# Side-chain substitutions in a minibinder against a MIP18 family-like protein

The starting design is a helical minibinder of 92 residues, modelled with its first and fifth helices against a MIP18 family-like domain-containing protein.

Target sequence: MSQLTEDVIREALKDVIDPELGYNIVDLGLIYGIDIKDDGVIDLVMTMTTPGCPATNYIKEGTYERLMALDGVKEANVNVVWSPPWDPSMMLDDAKRYFGFV

Starting binder: SEEMLRAVFMALVIVRGPPEGERVLREVLREYGIDAERFIRLLRRILRESEREGITLREAARRALEEARAEGIFTDRDFRRAFREYMRRRRQ

Backbone model:
Amino acid sequence: MSQLTEDVIREALKDVIDPELGYNIVDLGLIYGIDIKDDGVIDLVMTMTTPGCPATNYIKEGTYERLMALDGVKEANVNVVWSPPWDPSMMLDDAKRYFGFV
Amino acid sequence: SEEMLRAVFMALVIVRGPPEGERVLREVLREYGIDAERFIRLLRRILRESEREGITLREAARRALEEARAEGIFTDRDFRRAFREYMRRRRQ
Repeated sequence: MSQLTEDVIREALKDVIDPELGYNIVDLGLIYGIDIKDDGVIDLVMTMTTPGCPATNYIKEGTYERLMALDGVKEANVNVVWSPPWDPSMMLDDAKRYFGFV
Repeated sequence: SEEMLRAVFMALVIVRGPPEGERVLREVLREYGIDAERFIRLLRRILRESEREGITLREAARRALEEARAEGIFTDRDFRRAFREYMRRRRQ
């Protein structure tokens, strides 16, 4: 039986795409923290590339839906924060290559 | 190209964000011979227009790239080099 881990969650969240950039939210560096609690509760802290736009709710809801689709998840709390503010330098290596920064 | 569009998109995000990002962007643009003041004024105008007109930030980036090219503000190569330096500098 697969254990619910941070790595499992991060891999699953690569299915969630920022519609403005066309790239997954994990490699964009949008996931700030994951707290896996007992009894299948996940607390996720994340940010967005652009504050205060309609895409924020779209991505937040997509993130929630993807977490709830994981085996063993009973509750997902997706918290969008704006501090520290996201910067392109936070992207992981694969995203940096895709956008031509390296 | 799509790569240039993405780079200009990121420049819009930087200018819309905290002052440190814009300051570093201005510095690297100048170091690569780009009229940083002119480009940043263009980006700010396009941001205001995008908010007023309700266009996407991606469309705003397309307009900014087209206008920067038409005005001769930078070559694609010089802008990409400046932006790579931005990324390096923000990591240090």

Binder helix 1 lays Phe9, Met10, Val13 and Ile14 across a largely nonpolar target surface that includes Leu21, Trp86 and Pro88. Helix 5 covers target Phe101 and runs past the target's charged Asp87 and Lys96. All structures and binding effects described here are computed, not measured.

1. The first mutant is Arg16→Pro/Tyr86→Ile. Binder Arg16 rests on target Thr50, and binder Tyr86 hydrogen-bonds to target Asp87. Our model suggests that the pair greatly hinders recognition, and the starting design remains the incumbent, the best so far. No reliable pose emerges. Proline may distort the helix and isoleucine cannot form the hydrogen bond, but the two effects are not separated.

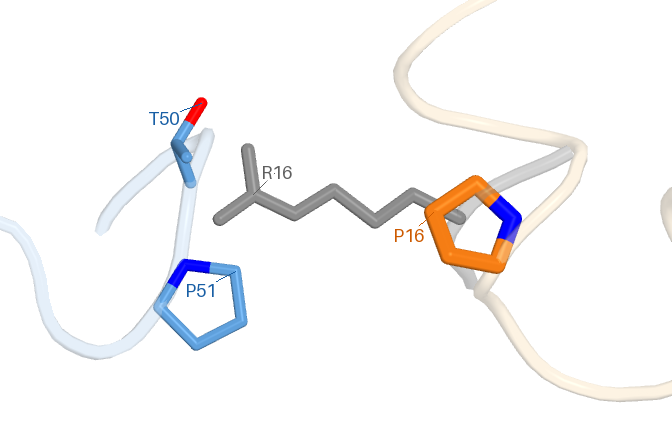
Arg16→Pro, overlaid on the earlier pose near target Thr50 and Pro51, with the old side chain gray, the new one orange and target residues blue. In every panel, a dashed line is a polar contact in that particular model; some don't hold up in repeat predictions, and the text doesn't count them.

2. Arg90→Ser/Arg91→Ser replaces a salt bridge to target Asp87 and a positive charge near target Lys96, respectively. With both mutations, the complex is predicted to be far less stable. Its geometry is uncertain, but losing the bridge may outweigh any relief from repulsion.

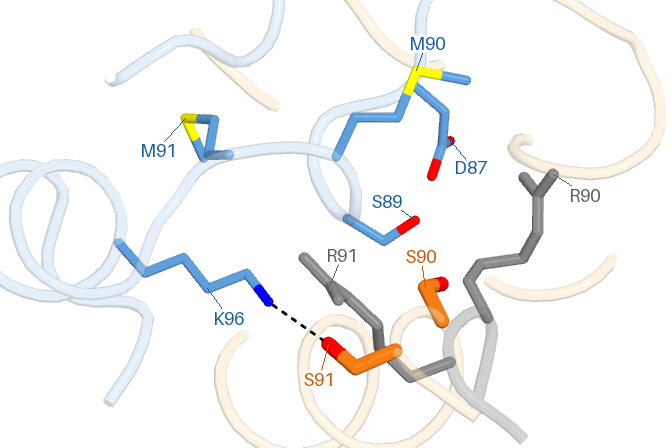
Arg90→Ser/Arg91→Ser beside target Asp87, Ser89 and Lys96.

3. Arg91→Tyr changes only the arginine near target Lys96. Once it is introduced, the design becomes a weaker binder in the model. The mutant cannot be placed with confidence; removing the like charge is apparently not enough when a bulky ring takes its place.

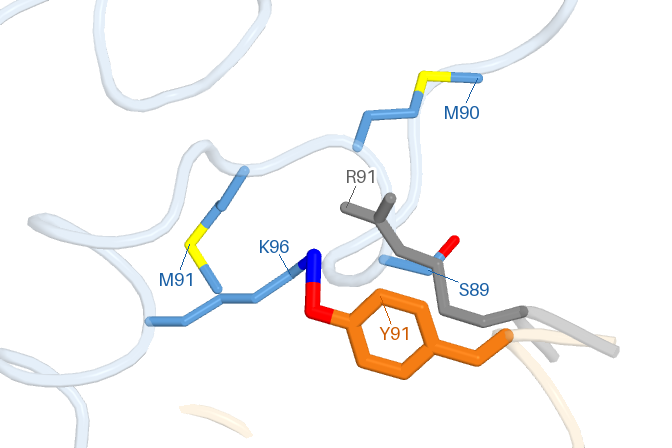
Arg91→Tyr near target Ser89 and Lys96.

4. In Arg6→Glu/Arg90→Lys, the first arginine hydrogen-bonds to target Tyr98 and lies against it and target Phe99, while the second pairs with target Asp87. The calculation suggests that these mutations hinder recognition. There is no dependable pose to show which is responsible, although lysine may reproduce arginine's pairing geometry poorly.

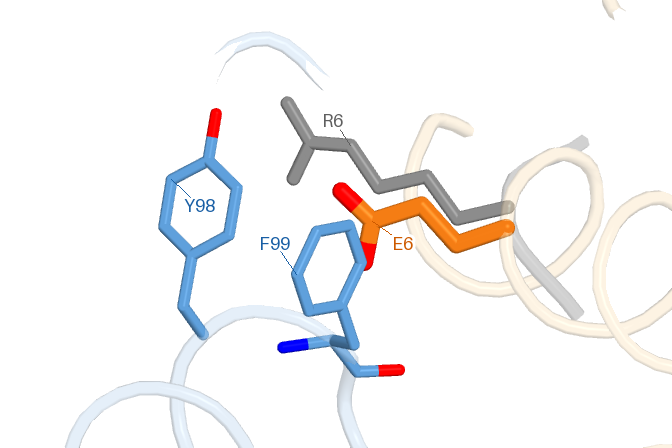
Arg6→Glu, superposed on the earlier pose beside target Tyr98 and Phe99.

5. Arg91→Glu reverses the charge facing target Lys96. Assuming the binder acquires it, the complex is expected to be more stable, and this mutant becomes the incumbent. Binder Glu91 forms a salt bridge with the lysine, so the gain probably comes from turning repulsion into attraction. Elsewhere, binder Met10 reaches target Phe99, binder Arg16 hydrogen-bonds to target Thr50, and binder Arg90 settles against target Asp87.

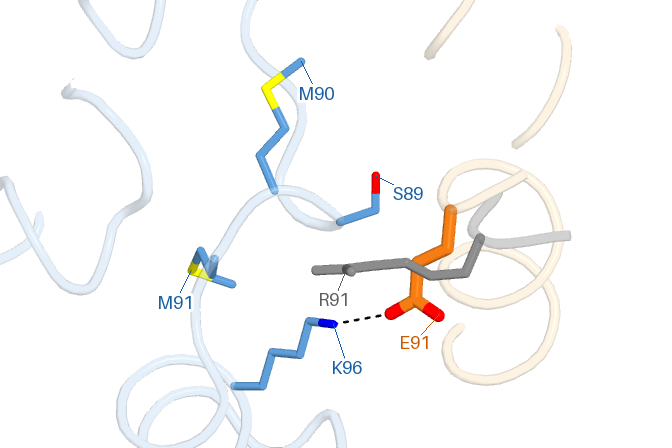
Arg91→Glu with target Ser89 and Lys96.

6. Pro18→Leu alters a binder loop residue that touches target Pro85. With leucine in place, predicted binding is weaker than the incumbent's. The new contacts are uncertain, but proline's constrained backbone may help shape the loop.

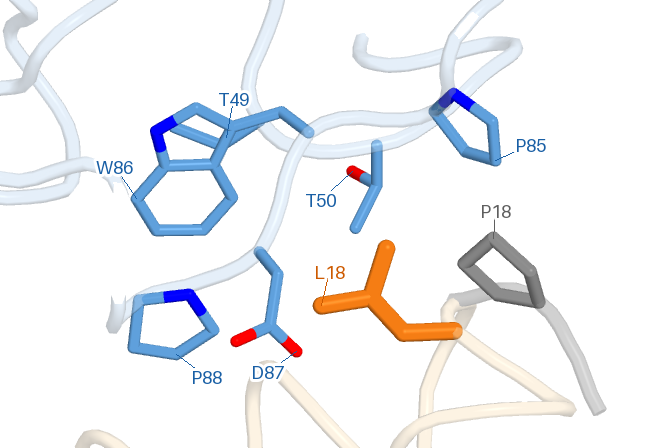
Pro18→Leu near target Thr50, Pro85 and Trp86.

7. Arg6→Tyr replaces the side chain that lies along target Tyr98 and Phe99 and hydrogen-bonds to the backbone of the former. Our model suggests that this severely hinders recognition. No convincing pose results; a rigid ring may fit poorly here despite its aromatic neighbours.

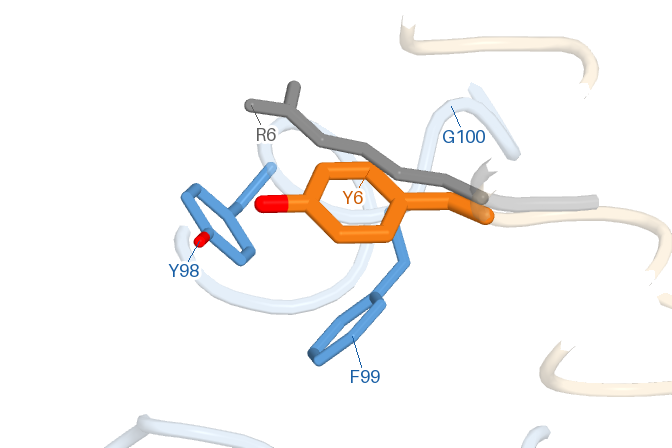
Arg6→Tyr, overlaid on the earlier pose by target Tyr98, Phe99 and Gly100.

8. Arg90→Leu acts on a residue that forms a salt bridge with target Asp87 and, through its own backbone, a hydrogen bond to target Ser89. The resulting complex is predicted to be much less stable. Although its arrangement is unresolved, this single mutation suggests that the aspartate needs its charged partner.

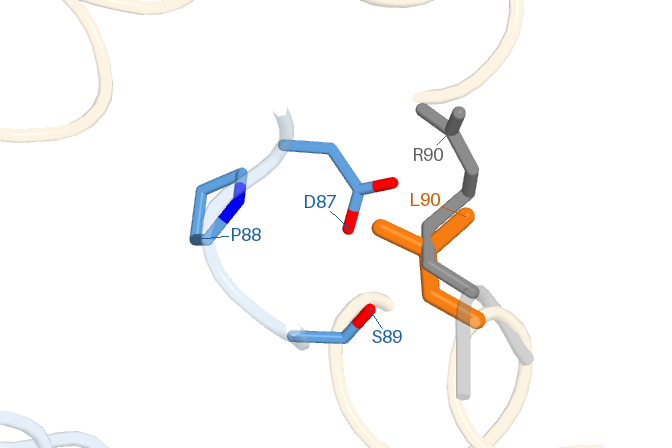
Arg90→Leu beside target Asp87, Pro88 and Ser89.

9. Arg6→His puts a smaller ring where arginine meets target Tyr98 and Phe99. Once it is introduced, computed binding becomes far weaker. No pose is trustworthy, but the parallel with tyrosine suggests that this site accommodates rings badly.

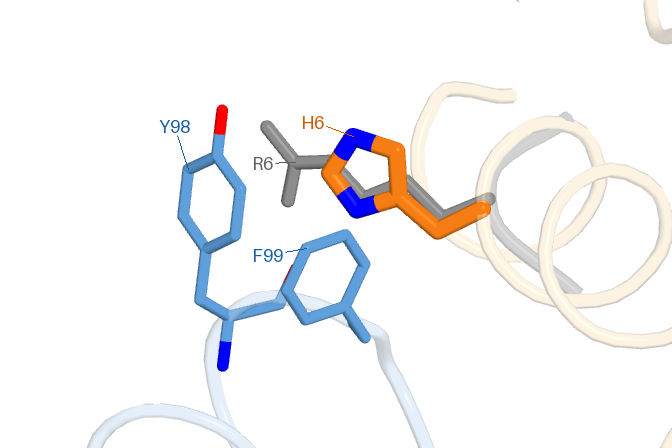
Arg6→His, superposed on the earlier pose near target Tyr98 and Phe99.

10. Met10→Ser/Arg16→Val changes two helix 1 residues. The methionine nestles among target Leu21, Pro88, Met91, Phe99 and Phe101, while the arginine pairs with target Glu20 and hydrogen-bonds to target Thr50. The model indicates poorer recognition and gives no firm placement. Serine probably leaves a nonpolar hollow unfilled, and valine cannot make the polar contacts; either could matter.

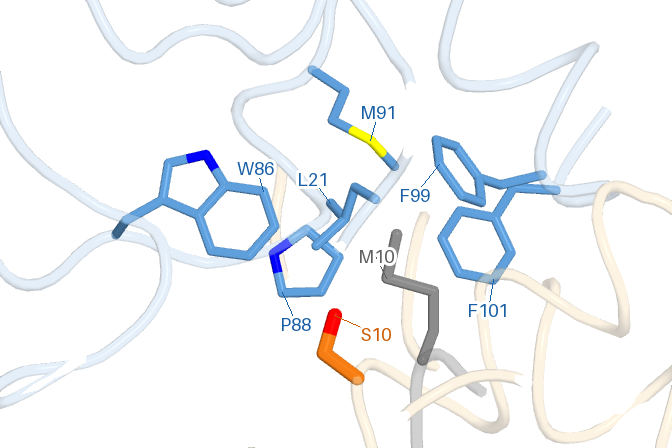
Met10→Ser, overlaid on the earlier pose among target Leu21, Pro88, Met91, Phe99 and Phe101.

11. In Phe83→Ile/Tyr86→Phe, the original residues respectively touch target Phe101 and hydrogen-bond to target Asp87. Should the binder acquire both, the complex is expected to be far less stable. Without a credible pose, the missing hydroxyl and isoleucine's branched shape are both possible causes.

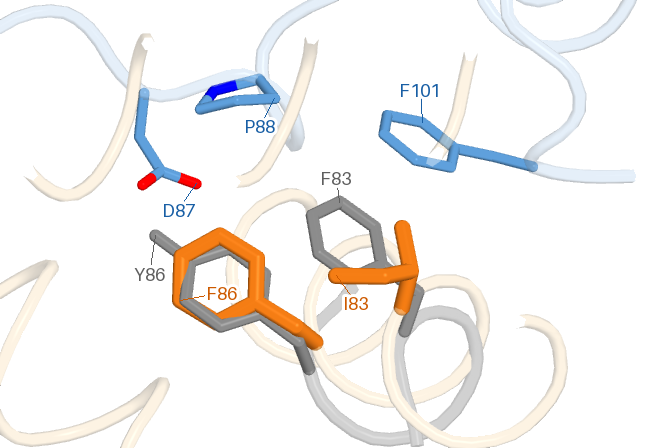
Phe83→Ile/Tyr86→Phe, superposed on the earlier pose with target Asp87, Pro88 and Phe101.

12. Ala7→Gln/Phe83→Met replaces an alanine that only grazes target Phe99 and the ring resting on target Phe101. With these mutations, the design becomes a tighter binder in the prediction and takes over as incumbent, retaining Glu91. Binder Gln7 lies against target Gly100 and hydrogen-bonds to its backbone, binder Met83 keeps the contact with target Phe101, and binder Phe9 reaches target Phe99. The new bond, methionine's flexibility or both may account for the gain.

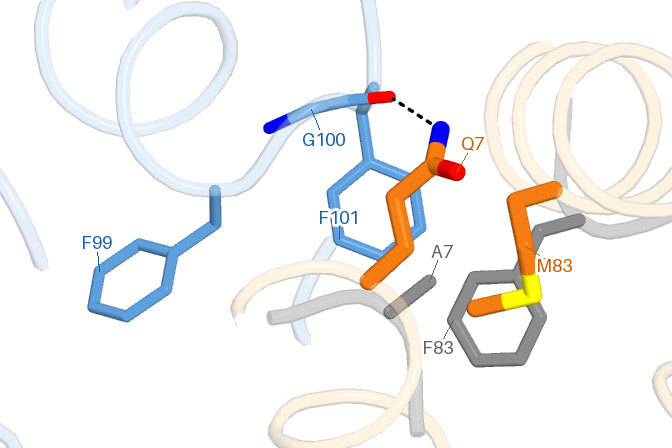
Ala7→Gln/Phe83→Met along target Phe99, Gly100 and Phe101.

13. Glu3→Lys/Met10→Tyr changes a contact with target Gly100 and the methionine surrounded by target Trp86, Pro88, Met91, Phe99 and Phe101. Our model suggests that the combination strongly hinders recognition, leaving the pose in doubt. Tyrosine may be too large and rigid for the hollow, although the charge reversal could contribute.

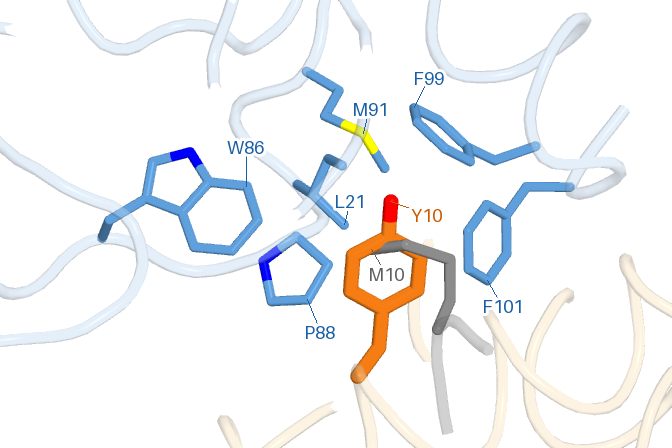
Met10→Tyr among target Trp86, Pro88, Met91, Phe99 and Phe101.

14. Ile14→Met/Arg84→Met replaces residues that lean on target Pro88 and Phe101, respectively. Assuming both mutations, the modelled complex is much less stable. No reliable structure is obtained, and the former contacts do not explain so large a loss.

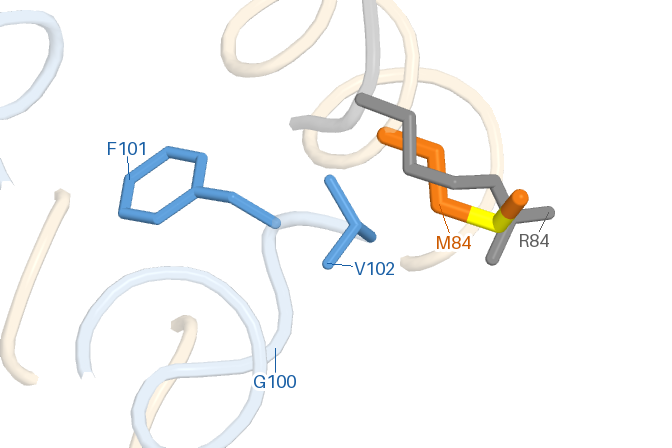
Arg84→Met, overlaid on the earlier pose near target Gly100, Phe101 and Val102.

15. Met83→Ile/Glu91→His alters the contact with target Phe101 and the salt bridge to target Lys96. Once both are introduced, predicted binding is far weaker. Binder Ile83 still touches the ring and binder His91 hydrogen-bonds to the lysine. The backbone of binder Arg90 gains a bond to target Ser89, while binder Phe9 leaves target Phe99. A mostly neutral histidine probably substitutes poorly for glutamate, but isoleucine may share the blame.

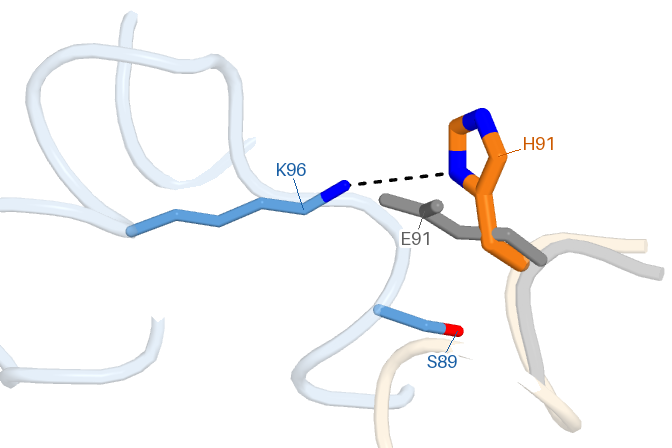
Glu91→His beside target Ser89 and Lys96.

16. Arg6→Ala truncates the side chain that contacts target Tyr98 and Phe99 and bonds to the tyrosine's backbone. The calculation suggests that this enhances recognition, making the mutant the incumbent. Binder Ala6 still touches target Phe99, now joined by binder Glu3. Binder Gln7 shifts from target Gly100 to lie on target Phe101 and hydrogen-bond to the backbone of target Phe99. Binder Phe9 loses target Phe99, and binder Arg16 loses its bridge to target Glu20. A small residue may let the helix settle in a way that arginine and the rings do not.

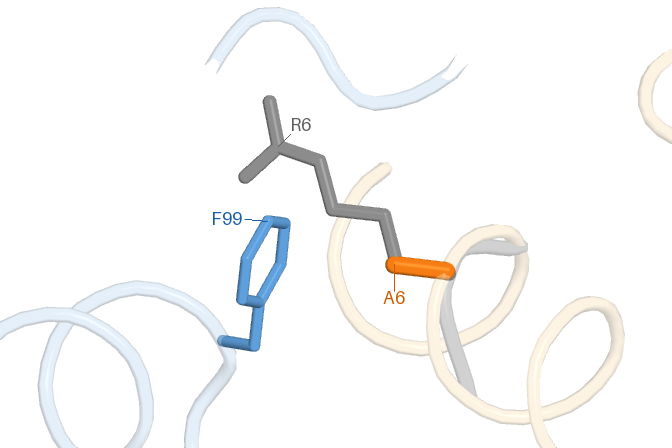
Arg6→Ala beside target Phe99, with the old binder overlaid on the new pose.

17. Arg84→Thr/Met87→Leu changes two helix 5 residues. The arginine touches target Phe101 and bonds to the backbone of target Gly100; the methionine sits among target Pro88, Ser89, Lys96 and Phe101. With both mutations, the complex is expected to be more stable, and the pair is carried forward. Binder Thr84 contacts target Val102 and hydrogen-bonds to its backbone, while binder Leu87 keeps methionine's neighbours. Either the hold on the target's terminus or a snugger leucine could explain the gain.

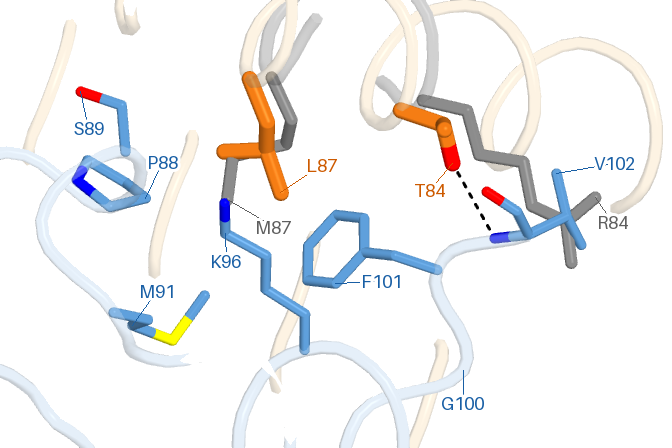
Arg84→Thr/Met87→Leu with target Pro88, Lys96, Phe101 and Val102.

18. Met83→Trp enlarges a side chain resting on target Phe101. Once it is introduced, the design is computed to bind far more weakly than the incumbent. Binder Trp83 touches target Pro88 and Phe101, and binder Met10 gains target Trp86. However, binder Glu3 and Thr84 lose their packing against target Gly100 and Val102, respectively, so the large ring may displace the target's tail.

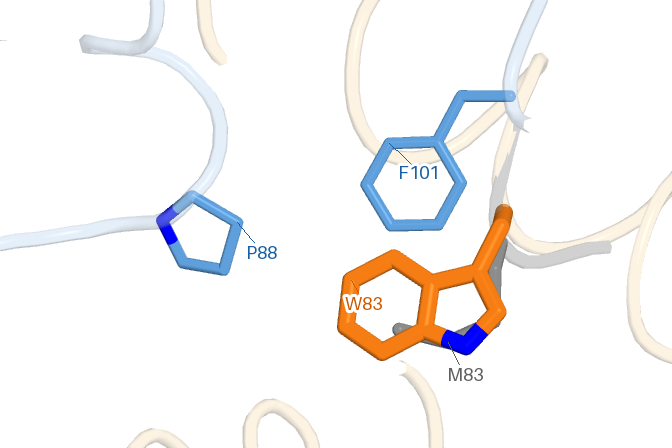
Met83→Trp against target Pro88 and Phe101.

The best design of the series is mutant 17, which carries Arg6→Ala/Ala7→Gln/Phe83→Met/Arg84→Thr/Met87→Leu/Arg91→Glu. It is predicted to bind far better than the starting design, and its interface is modelled with confidence.

Final binder: SEEMLAQVFMALVIVRGPPEGERVLREVLREYGIDAERFIRLLRRILRESEREGITLREAARRALEEARAEGIFTDRDFRRAMTEYLRRREQ

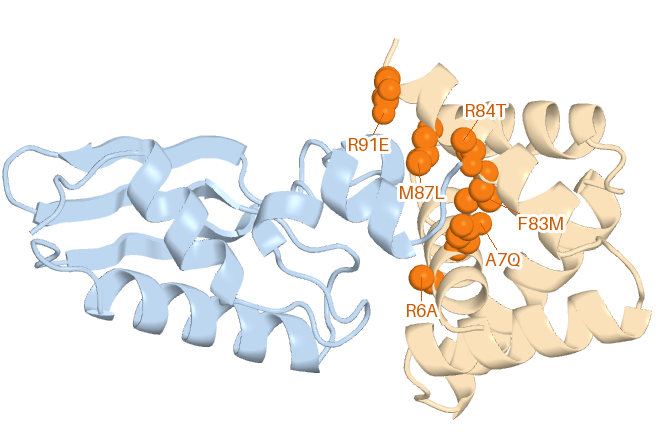
The final complex, with the target pale blue, the binder pale orange and side chains that differ from the start as orange spheres.

Against this target, the predictions favor a nonpolar centre with complementary charges beside it. Binder Met10, Met83 and Leu87 gather around target Phe101, while binder Phe9, Val13 and Ile14 cover target Leu21, Trp86 and Pro88. Single mutations give the clearest support to four binder residues: Arg90 opposite target Asp87, Glu91 opposite target Lys96, a small Ala6 beside target Phe99, and Pro18 in the loop. Hydrogen bonds from binder Gln7 and Thr84 to the backbone of the target's tail, and from binder Tyr86 to target Asp87, also appear favorable, though that evidence comes from paired mutations.

The predictions disfavor rings at binder position 6, tryptophan at 83, loss of arginine at 90, and a positive or aromatic residue at 91. Less directly, they argue against serine or tyrosine at 10 and isoleucine at 83.